Edits to a Minibinder Against a PadR Family Transcriptional Regulator

Target, a PadR family transcriptional regulator from Hyphomicrobiales (possibly one domain of it): MFGHFGKRRGSRMFDSGDLRLIVLGLIAEQSRHGYDIIRALKHRFRGAYSPSPGSIYPMMQMLEEQGLIAPRDIDGRRVFDITEAGLNHLSERAAELARIQEQVDRSAGPRDDSDLGREMSAFRHTLFHRMREGGMTEEQSRKLGAILKTAREAIEKL
Starting binder, an 89-residue minibinder: SDDEDEELVEDAQELLKDLKKLLRKLRREKRSGKPNKKAIRKLRRQVADIIGFILDALLMAEDDDAREKVYAAYVKAAKKFEKVKKDDE

Predicted starting complex, target first:
């Protein structure tokens, strides 16, 4: 039943090996409780892909058996730490993880059903069309820069 | 948030269903004519992990209604596991 998680929805987008690398990376960022990993994955994919909880606990067991993560008991709960072998594994596959992360970022953007998500999509579309369609004059480029600067400053005041 | 708590409850309920399947497998392996000790240890580890995941979800729930529902799943998981432990004698 391996690969079950990928066969339900979008199996060709991310295979079980891709997901294992993402999970290992999440634990390398910080030690995490078991369900915390499930939550972190859902946030990383921003709803574009929702891994089954049932696929995560066997994966955690496999990563532990491979020595890539190690459990620690804190207050009756199990926390998973990255090991030196886990860090080495990530280092050896750094290019692969980077490609997977870019694929995730392209497919997951801001939540599509939110006002912000819709506006961000429209903005990216407009910007790409403007920049690809014959380029921009120096005056147009200067004006766009000023618009972006104003937006950045407004965002910082939030 | 309300959406995150709803997903948390759904996940806990799905994990409970997986636990039931694993406990059936564990019982079958323990009662077979040639029980595989390595398989039993692996299944016990997976059962423990699932129960731990449900407990983690319980502790992460922010809303009382969500906590109550996840707690109900946790109690059911614990009861089913106790039945299997009694078979261990």

The structures and binding effects described here were all computed, not measured, and any of them could be mistaken.

The binder met the target with two helices. The target's side of the site was mostly helical, with the aromatic residues Y35 and Y57 and with P53 exposed among charged neighbors: R39, K42, E64 and E65, plus R77 and R78 on nearby strands. From the binder's helix 1, L8 lay against Y35, L15 against P53 and Y57, and L22 against Y57, while D11 paired with the target's K42. From helix 2, F53 sat among G34, I38, I56 and Y57, D56 paired with R77, and M60 covered Y35 and R39. Both chains have a K42 and an M60, so each is labeled by its owner below. The starting design was the first current lead, and every variant was built on the lead of its moment.

1. The first edit was K42H, in helix 2 of the binder. The binder's K42 lay against the target's Q61 and hydrogen-bonded to it through its own backbone. Predicted binding to the target after K42H was unchanged, tentatively, so the starting design remained the current lead. H42 kept both contacts and added a side-chain hydrogen bond to Q61. Both side chains are polar, and that likeness may be why little changed.

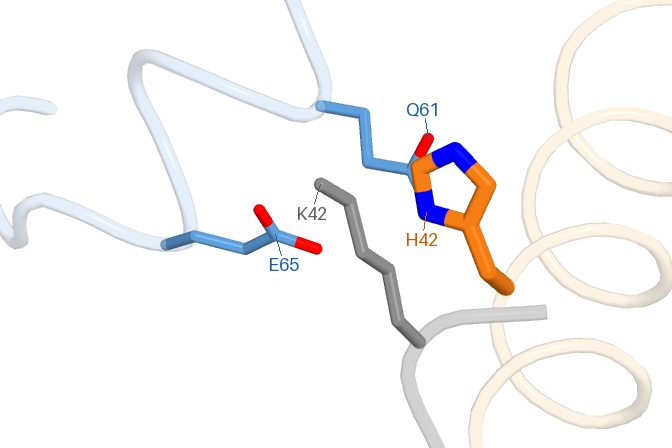
Close-up of K42H near the target's Q61 and E65, with the old side chain in gray, the new one in orange and the target's residues in blue. Here and below, any dashes link polar atoms that lie close in one sampled model; the description keeps to bonds found in a majority of the models.

2. Two helix 2 edits came together, F53M and L59D. F53 was packed among the target's G34, I38, I56 and Y57, and L59 rested on R77. Should F53M and L59D be adopted, the model expected the target to be held equally tightly; the lead did not change. M53 still packed on G34 and Y57 and reached Y35, but lost I38 and I56. D59 formed a salt bridge with R77, as opposite charges can. Methionine is also large and nonpolar, which may have softened the loss of the ring, though the pair cannot be separated.

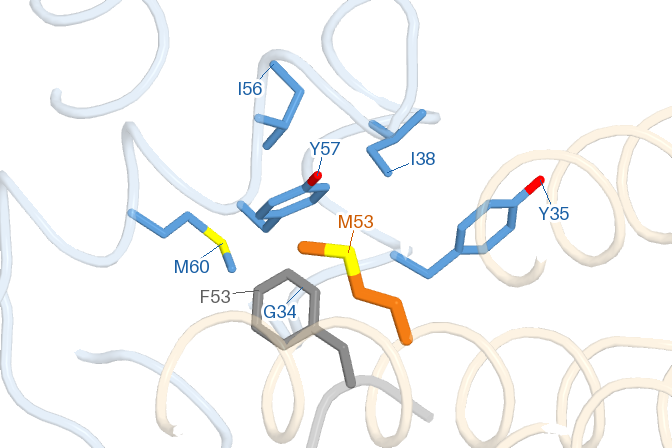
Close-up of F53M beside the target's G34, Y35, I38, I56, Y57 and M60.

3. The next variant paired E29L, near the end of helix 1, with A48N in helix 2. Neither E29 nor A48 had a steady contact with the target. The E29L and A48N change was predicted to help binding, and the variant became the current lead. Yet L29 and N48 did not touch the target steadily either. The contacts do not explain the gain, and nothing here shows which edit mattered.

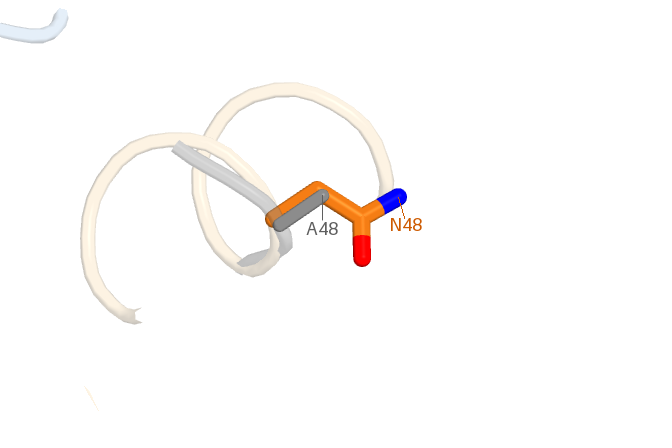
Close-up of A48N, with no target residue close enough to be drawn.

4. This variant combined L15T in helix 1 with A57D in helix 2. L15 was packed against the target's P53 and Y57, and A57 against Y35. Affinity for the target following L15T and A57D, with the current lead as reference, was predicted to decrease sharply, and the variant was set aside. The model could not place it with confidence, so its new contacts cannot be read. Both edits put a more polar side chain against a largely nonpolar patch, which may be the cause, but their shares are unknown.

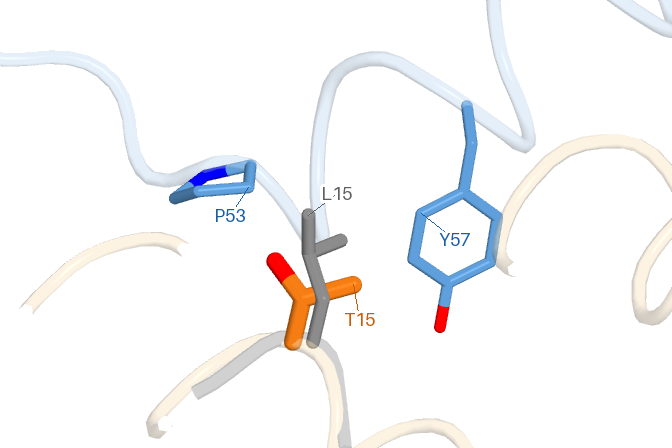
Close-up of L15T near the target's P53 and Y57, with the variant laid onto the earlier design's pose.

5. Next came E4A, near the start of helix 1, and D49S in helix 2. In the current lead each old residue formed a salt bridge, E4 with the target's R39 and D49 with its R78. For the E4A and D49S variant, the predicted strength of binding persisted, and the lead stayed as it was. A4 only grazed R39, and S49 only grazed Y57. Elsewhere, F53 gained contact with Y35, while Q46 exchanged its side-chain hydrogen bond to Q61 for a backbone one. Perhaps these salt bridges, together, contributed little overall.

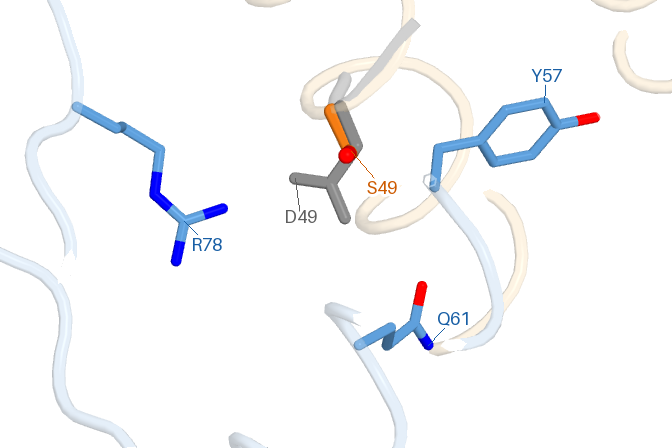
Close-up of D49S near the target's Y57, Q61 and R78.

6. M60K changed the binder's M60, toward the end of helix 2, which packed on the target's Y35, D36 and R39. Predicted binding to the target after M60K was reduced, tentatively, and the lead was kept. K60 gained a salt bridge with D36 and still lay against it, but lost its packing on Y35 and R39. The hydrogen bond from D18 to Y57 also disappeared. A likely reason is that a positive charge fits poorly beside R39, and the pairing with D36 did not make up for it.

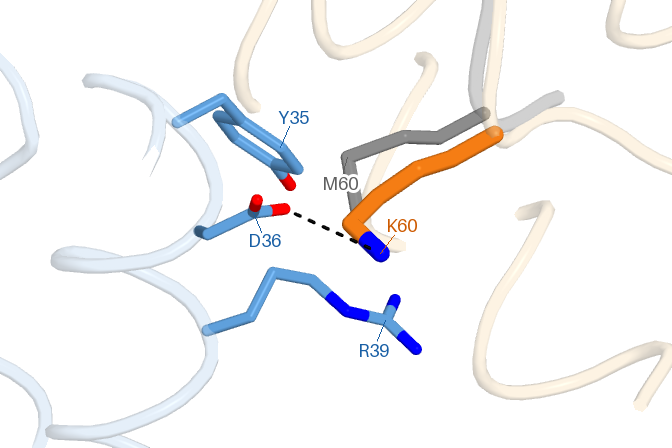
Close-up of M60K near the target's Y35, D36 and R39.

7. N48Q returned to the helix 2 position that A48N had altered. N48 had no steady contact with the target. Should N48Q be adopted, the target was predicted to be held equally tightly, so N48 stayed in the lead. Q48 had no steady contact either. The two side chains are both polar and uncharged, and differ mainly in length, which is consistent with the small effect.

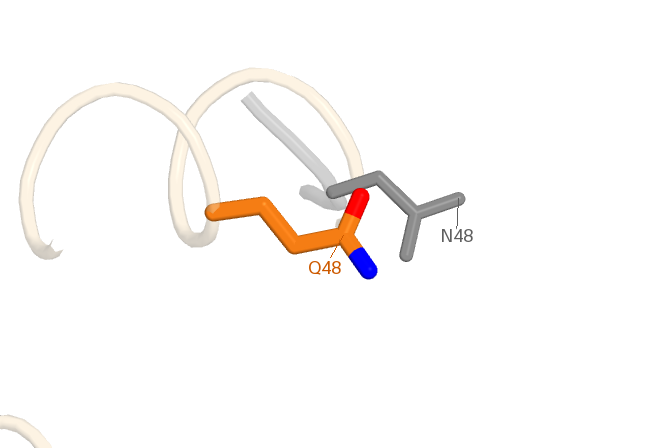
Close-up of N48Q, with no target residue close enough to be drawn.

8. Here E7M in helix 1 joined Q46R in helix 2. E7 only brushed the target's Y35 and K42, while Q46 packed on Y57 and Q61 and hydrogen-bonded to Q61. The E7M and Q46R change was predicted to hurt binding, and it was not carried forward. M7 packed on the target's R8 and K42, and D11 shifted its salt bridge from that K42 to R8. R46 kept Y57 and the hydrogen bond to Q61, and added P58. Removing E7's negative charge beside the target's K42 may have been costly, but Q46R could equally be to blame.

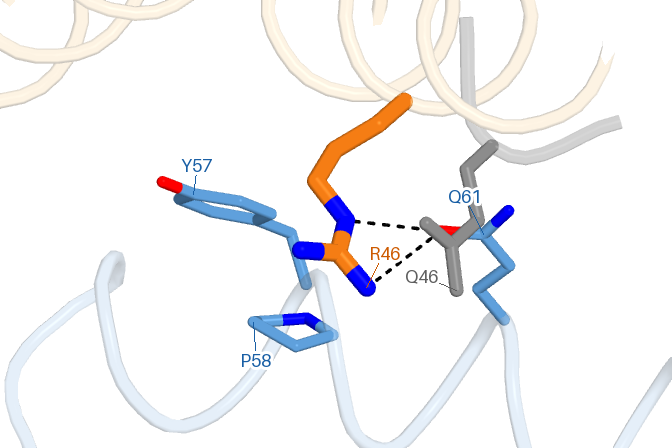
Close-up of Q46R near the target's Y57, P58 and Q61.

9. Two helix 1 leucines were edited together, L15V and L22I. L15 packed on the target's P53 and Y57, and L22 on Y57. Affinity for the target following L15V and L22I, with the current lead as reference, was predicted to decrease sharply, and both leucines were retained. Again the model settled on no trustworthy placement, so there are no new contacts to interpret. Valine is smaller than leucine, and isoleucine is shaped differently. Poorer filling against P53 and Y57 is a plausible reason, though neither edit was tested alone.

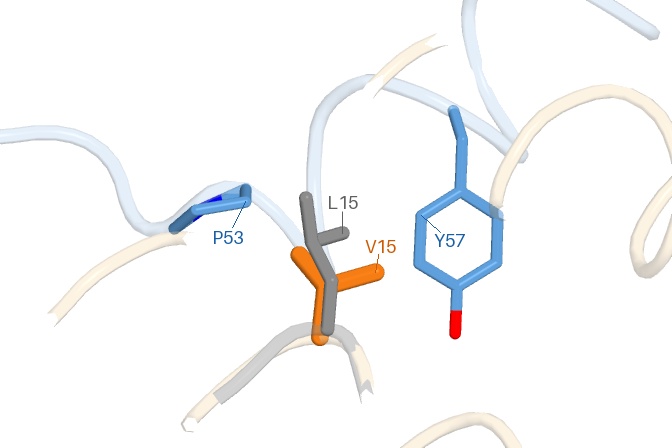
Close-up of L15V near the target's P53 and Y57, with the variant laid onto the earlier design's pose.

10. K42H was tried again, now on the lead carrying L29 and N48. The binder's K42 still packed on the target's Q61 and hydrogen-bonded to it through its backbone. For the K42H variant, the predicted strength of binding persisted, and K42 stayed. H42 kept those contacts and added side-chain hydrogen bonds to Q61 and E65. As before, one polar side chain replaced another, and the added hydrogen bonds brought no clear predicted benefit.

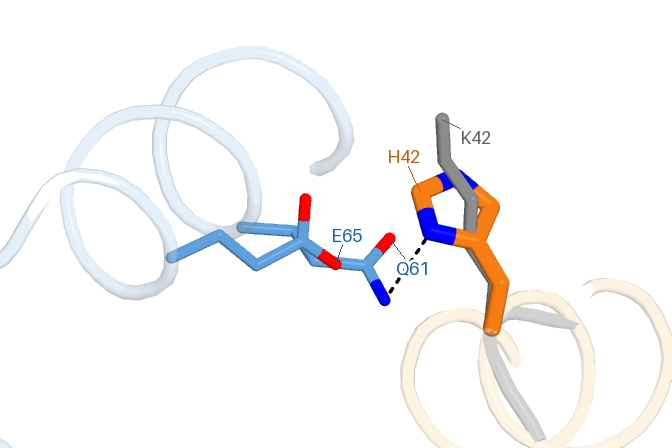
Close-up of K42H near the target's Q61 and E65, with the old binder laid onto the new pose.

11. F53N tested helix 2's F53 by itself. F53 packed on the target's G34, I38, I56 and Y57. Predicted binding to the target after F53N was sharply reduced, tentatively, and F53 was kept. The model found no placement it could trust, so N53's contacts are unknown. Asparagine is small and polar, a likely mismatch for a largely nonpolar pocket. The larger, nonpolar methionine had been tolerated here, albeit alongside L59D.

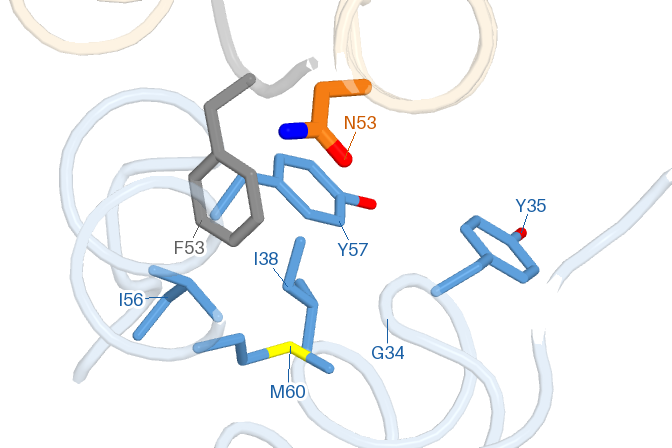
Close-up of F53N beside the target's G34, Y35, I38, I56, Y57 and M60.

12. D49I came back to position 49 in helix 2, where D49 formed a salt bridge with the target's R78. Should D49I be adopted, the target was predicted to be held more tightly, and the variant became the current lead. I49 packed on Y57 and Q61 in place of the salt bridge. F53 also gained contact with Y35, while the binder's K42 stopped packing on Q61. Nonpolar bulk against the aromatic Y57 probably outweighed the lost charge pair, a benefit the small, polar S49 could not offer.

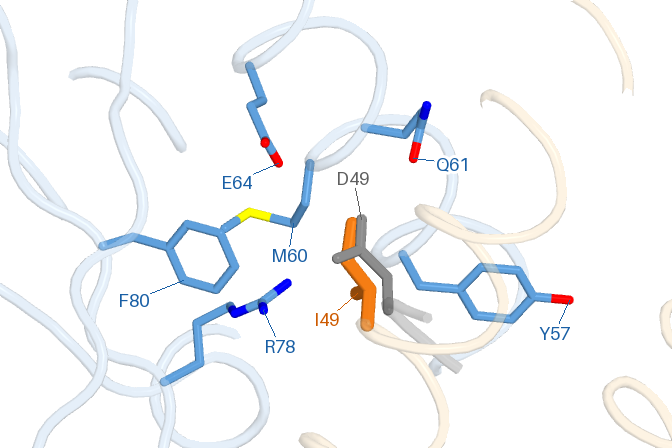
Close-up of D49I near the target's Y57, M60, Q61, E64, R78 and F80.

13. R45M altered a helix 2 residue that, in the current lead, only skimmed the target's Q61 and E65. The R45M change was predicted to help binding, and this variant became the current lead. M45 packed on Q61, E64 and E65. Around it, the binder's K42 regained its packing on Q61 but lost its backbone hydrogen bond, F53 reached the target's M60, and A57 let go of Y35. Methionine's long nonpolar chain may have gained more from packing than arginine did from its charge, even beside two glutamates.

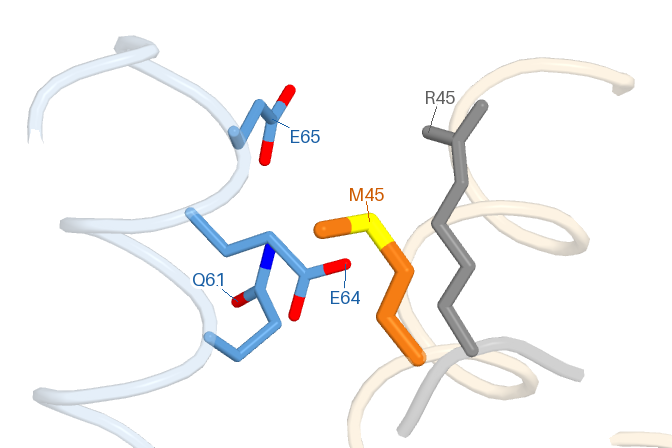
Close-up of R45M near the target's Q61, E64 and E65.

14. I49L exchanged one nonpolar side chain for another. I49 packed on the target's Y57, M60 and Q61. Affinity for the target following I49L, with the current lead as reference, was predicted to be maintained, and I49 stayed. L49 kept those contacts and added F80. A57 regained Y35, but E10 lost its salt bridge with R132, and M45 no longer packed on E65. Leucine and isoleucine are equal in size and both nonpolar, which fits the similar result.

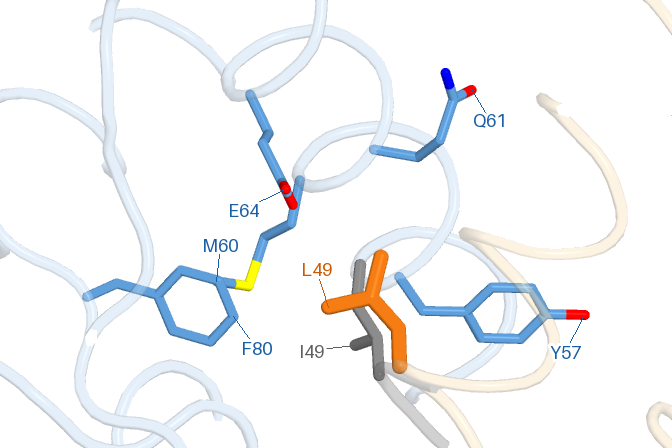
Close-up of I49L near the target's Y57, M60, Q61, E64 and F80.

15. I50L made the same exchange one position along, where I50 packed on the target's Y57. For the I50L variant, the predicted strength of binding shrank, and I50 was kept. L50 still packed on Y57. I49 gained F80 and A57 gained Y35, while E10 lost R132, the binder's K42 lost its packing on Q61, and Q46 lost Y57. Because size and polarity barely changed, side-chain shape may matter here, but the contacts do not settle it.

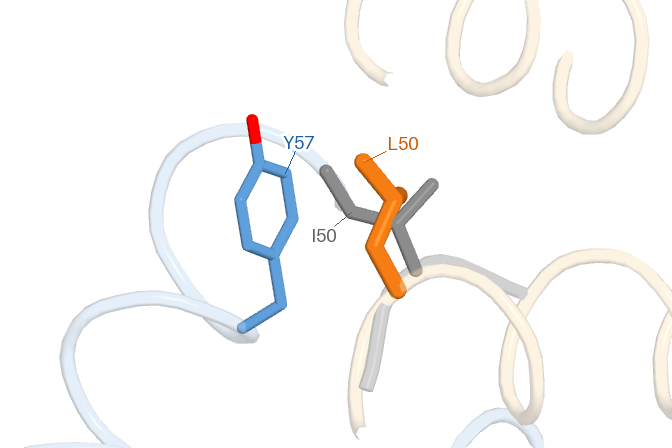
Close-up of I50L near the target's Y57.

16. E14M replaced a helix 1 residue that barely reached the target's S52, P53 and G54. Predicted binding to the target after E14M was unchanged, tentatively, and E14 stayed in the lead. M14 packed on P53 and G54, while E10 lost its salt bridge with R132. The nonpolar side chain suited P53, but that gain may have been offset elsewhere.

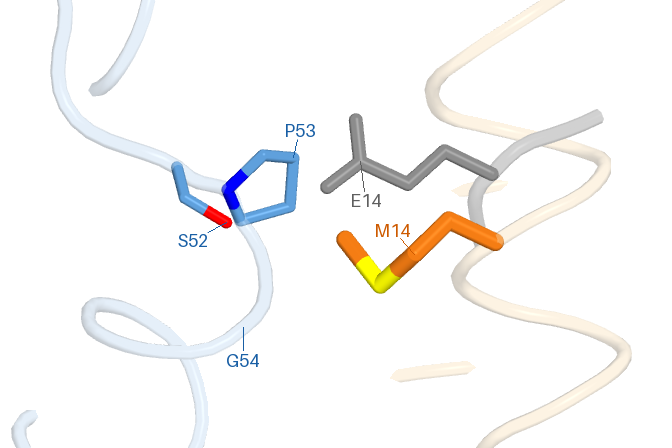
Close-up of E14M near the target's S52, P53 and G54.

The overall best was therefore the R45M variant, which carried E29L, A48N, D49I and R45M together. It was predicted to bind far more tightly than the starting design.

Best design: SDDEDEELVEDAQELLKDLKKLLRKLRRLKRSGKPNKKAIRKLRMQVNIIIGFILDALLMAEDDDAREKVYAAYVKAAKKFEKVKKDDE

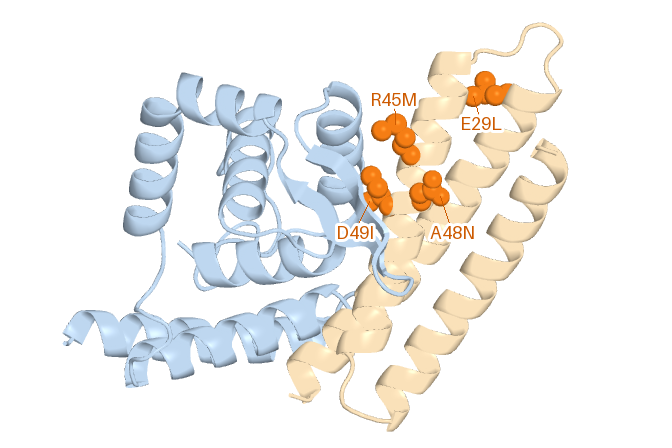
The whole final complex, with the target in pale blue, the binder in pale orange, and the side chains that differ from the start as orange spheres.

What this target wants from a binder, as far as the predictions go, is a nonpolar core around Y57 with well-placed charges at its edges. Position 53 favored a large nonpolar side chain: F53 served throughout, methionine was tolerated in a paired edit, and asparagine was strongly disfavored. L15 and L22 appear to belong to the same core. Both variants that altered L15 fared much worse, but each carried a second edit, so keeping these leucines is a cautious choice rather than a proven need.

Position 49 favored isoleucine over aspartate, with leucine about as good as isoleucine. Its neighbor, position 50, favored isoleucine over leucine. At position 45, methionine was favored over arginine, although E64 and E65 lie close by. The binder's M60 was better left nonpolar than changed to lysine near R39.

Charge still has a place. In the final model, E4 paired with R39, E7 with the target's K42, E10 with R132 and D56 with R77. The predictions do not show that each pair is essential: losing those of E4 and D49 together changed little. Position 42 accepted lysine or histidine, and position 14 accepted glutamate or methionine.

The predictions therefore favor protecting the nonpolar core first, avoiding small or polar replacements within it, and not assuming that a new salt bridge or hydrogen bond will repay lost packing. The gain from E29L and A48N is a reminder that some predicted effects have no visible cause at the interface.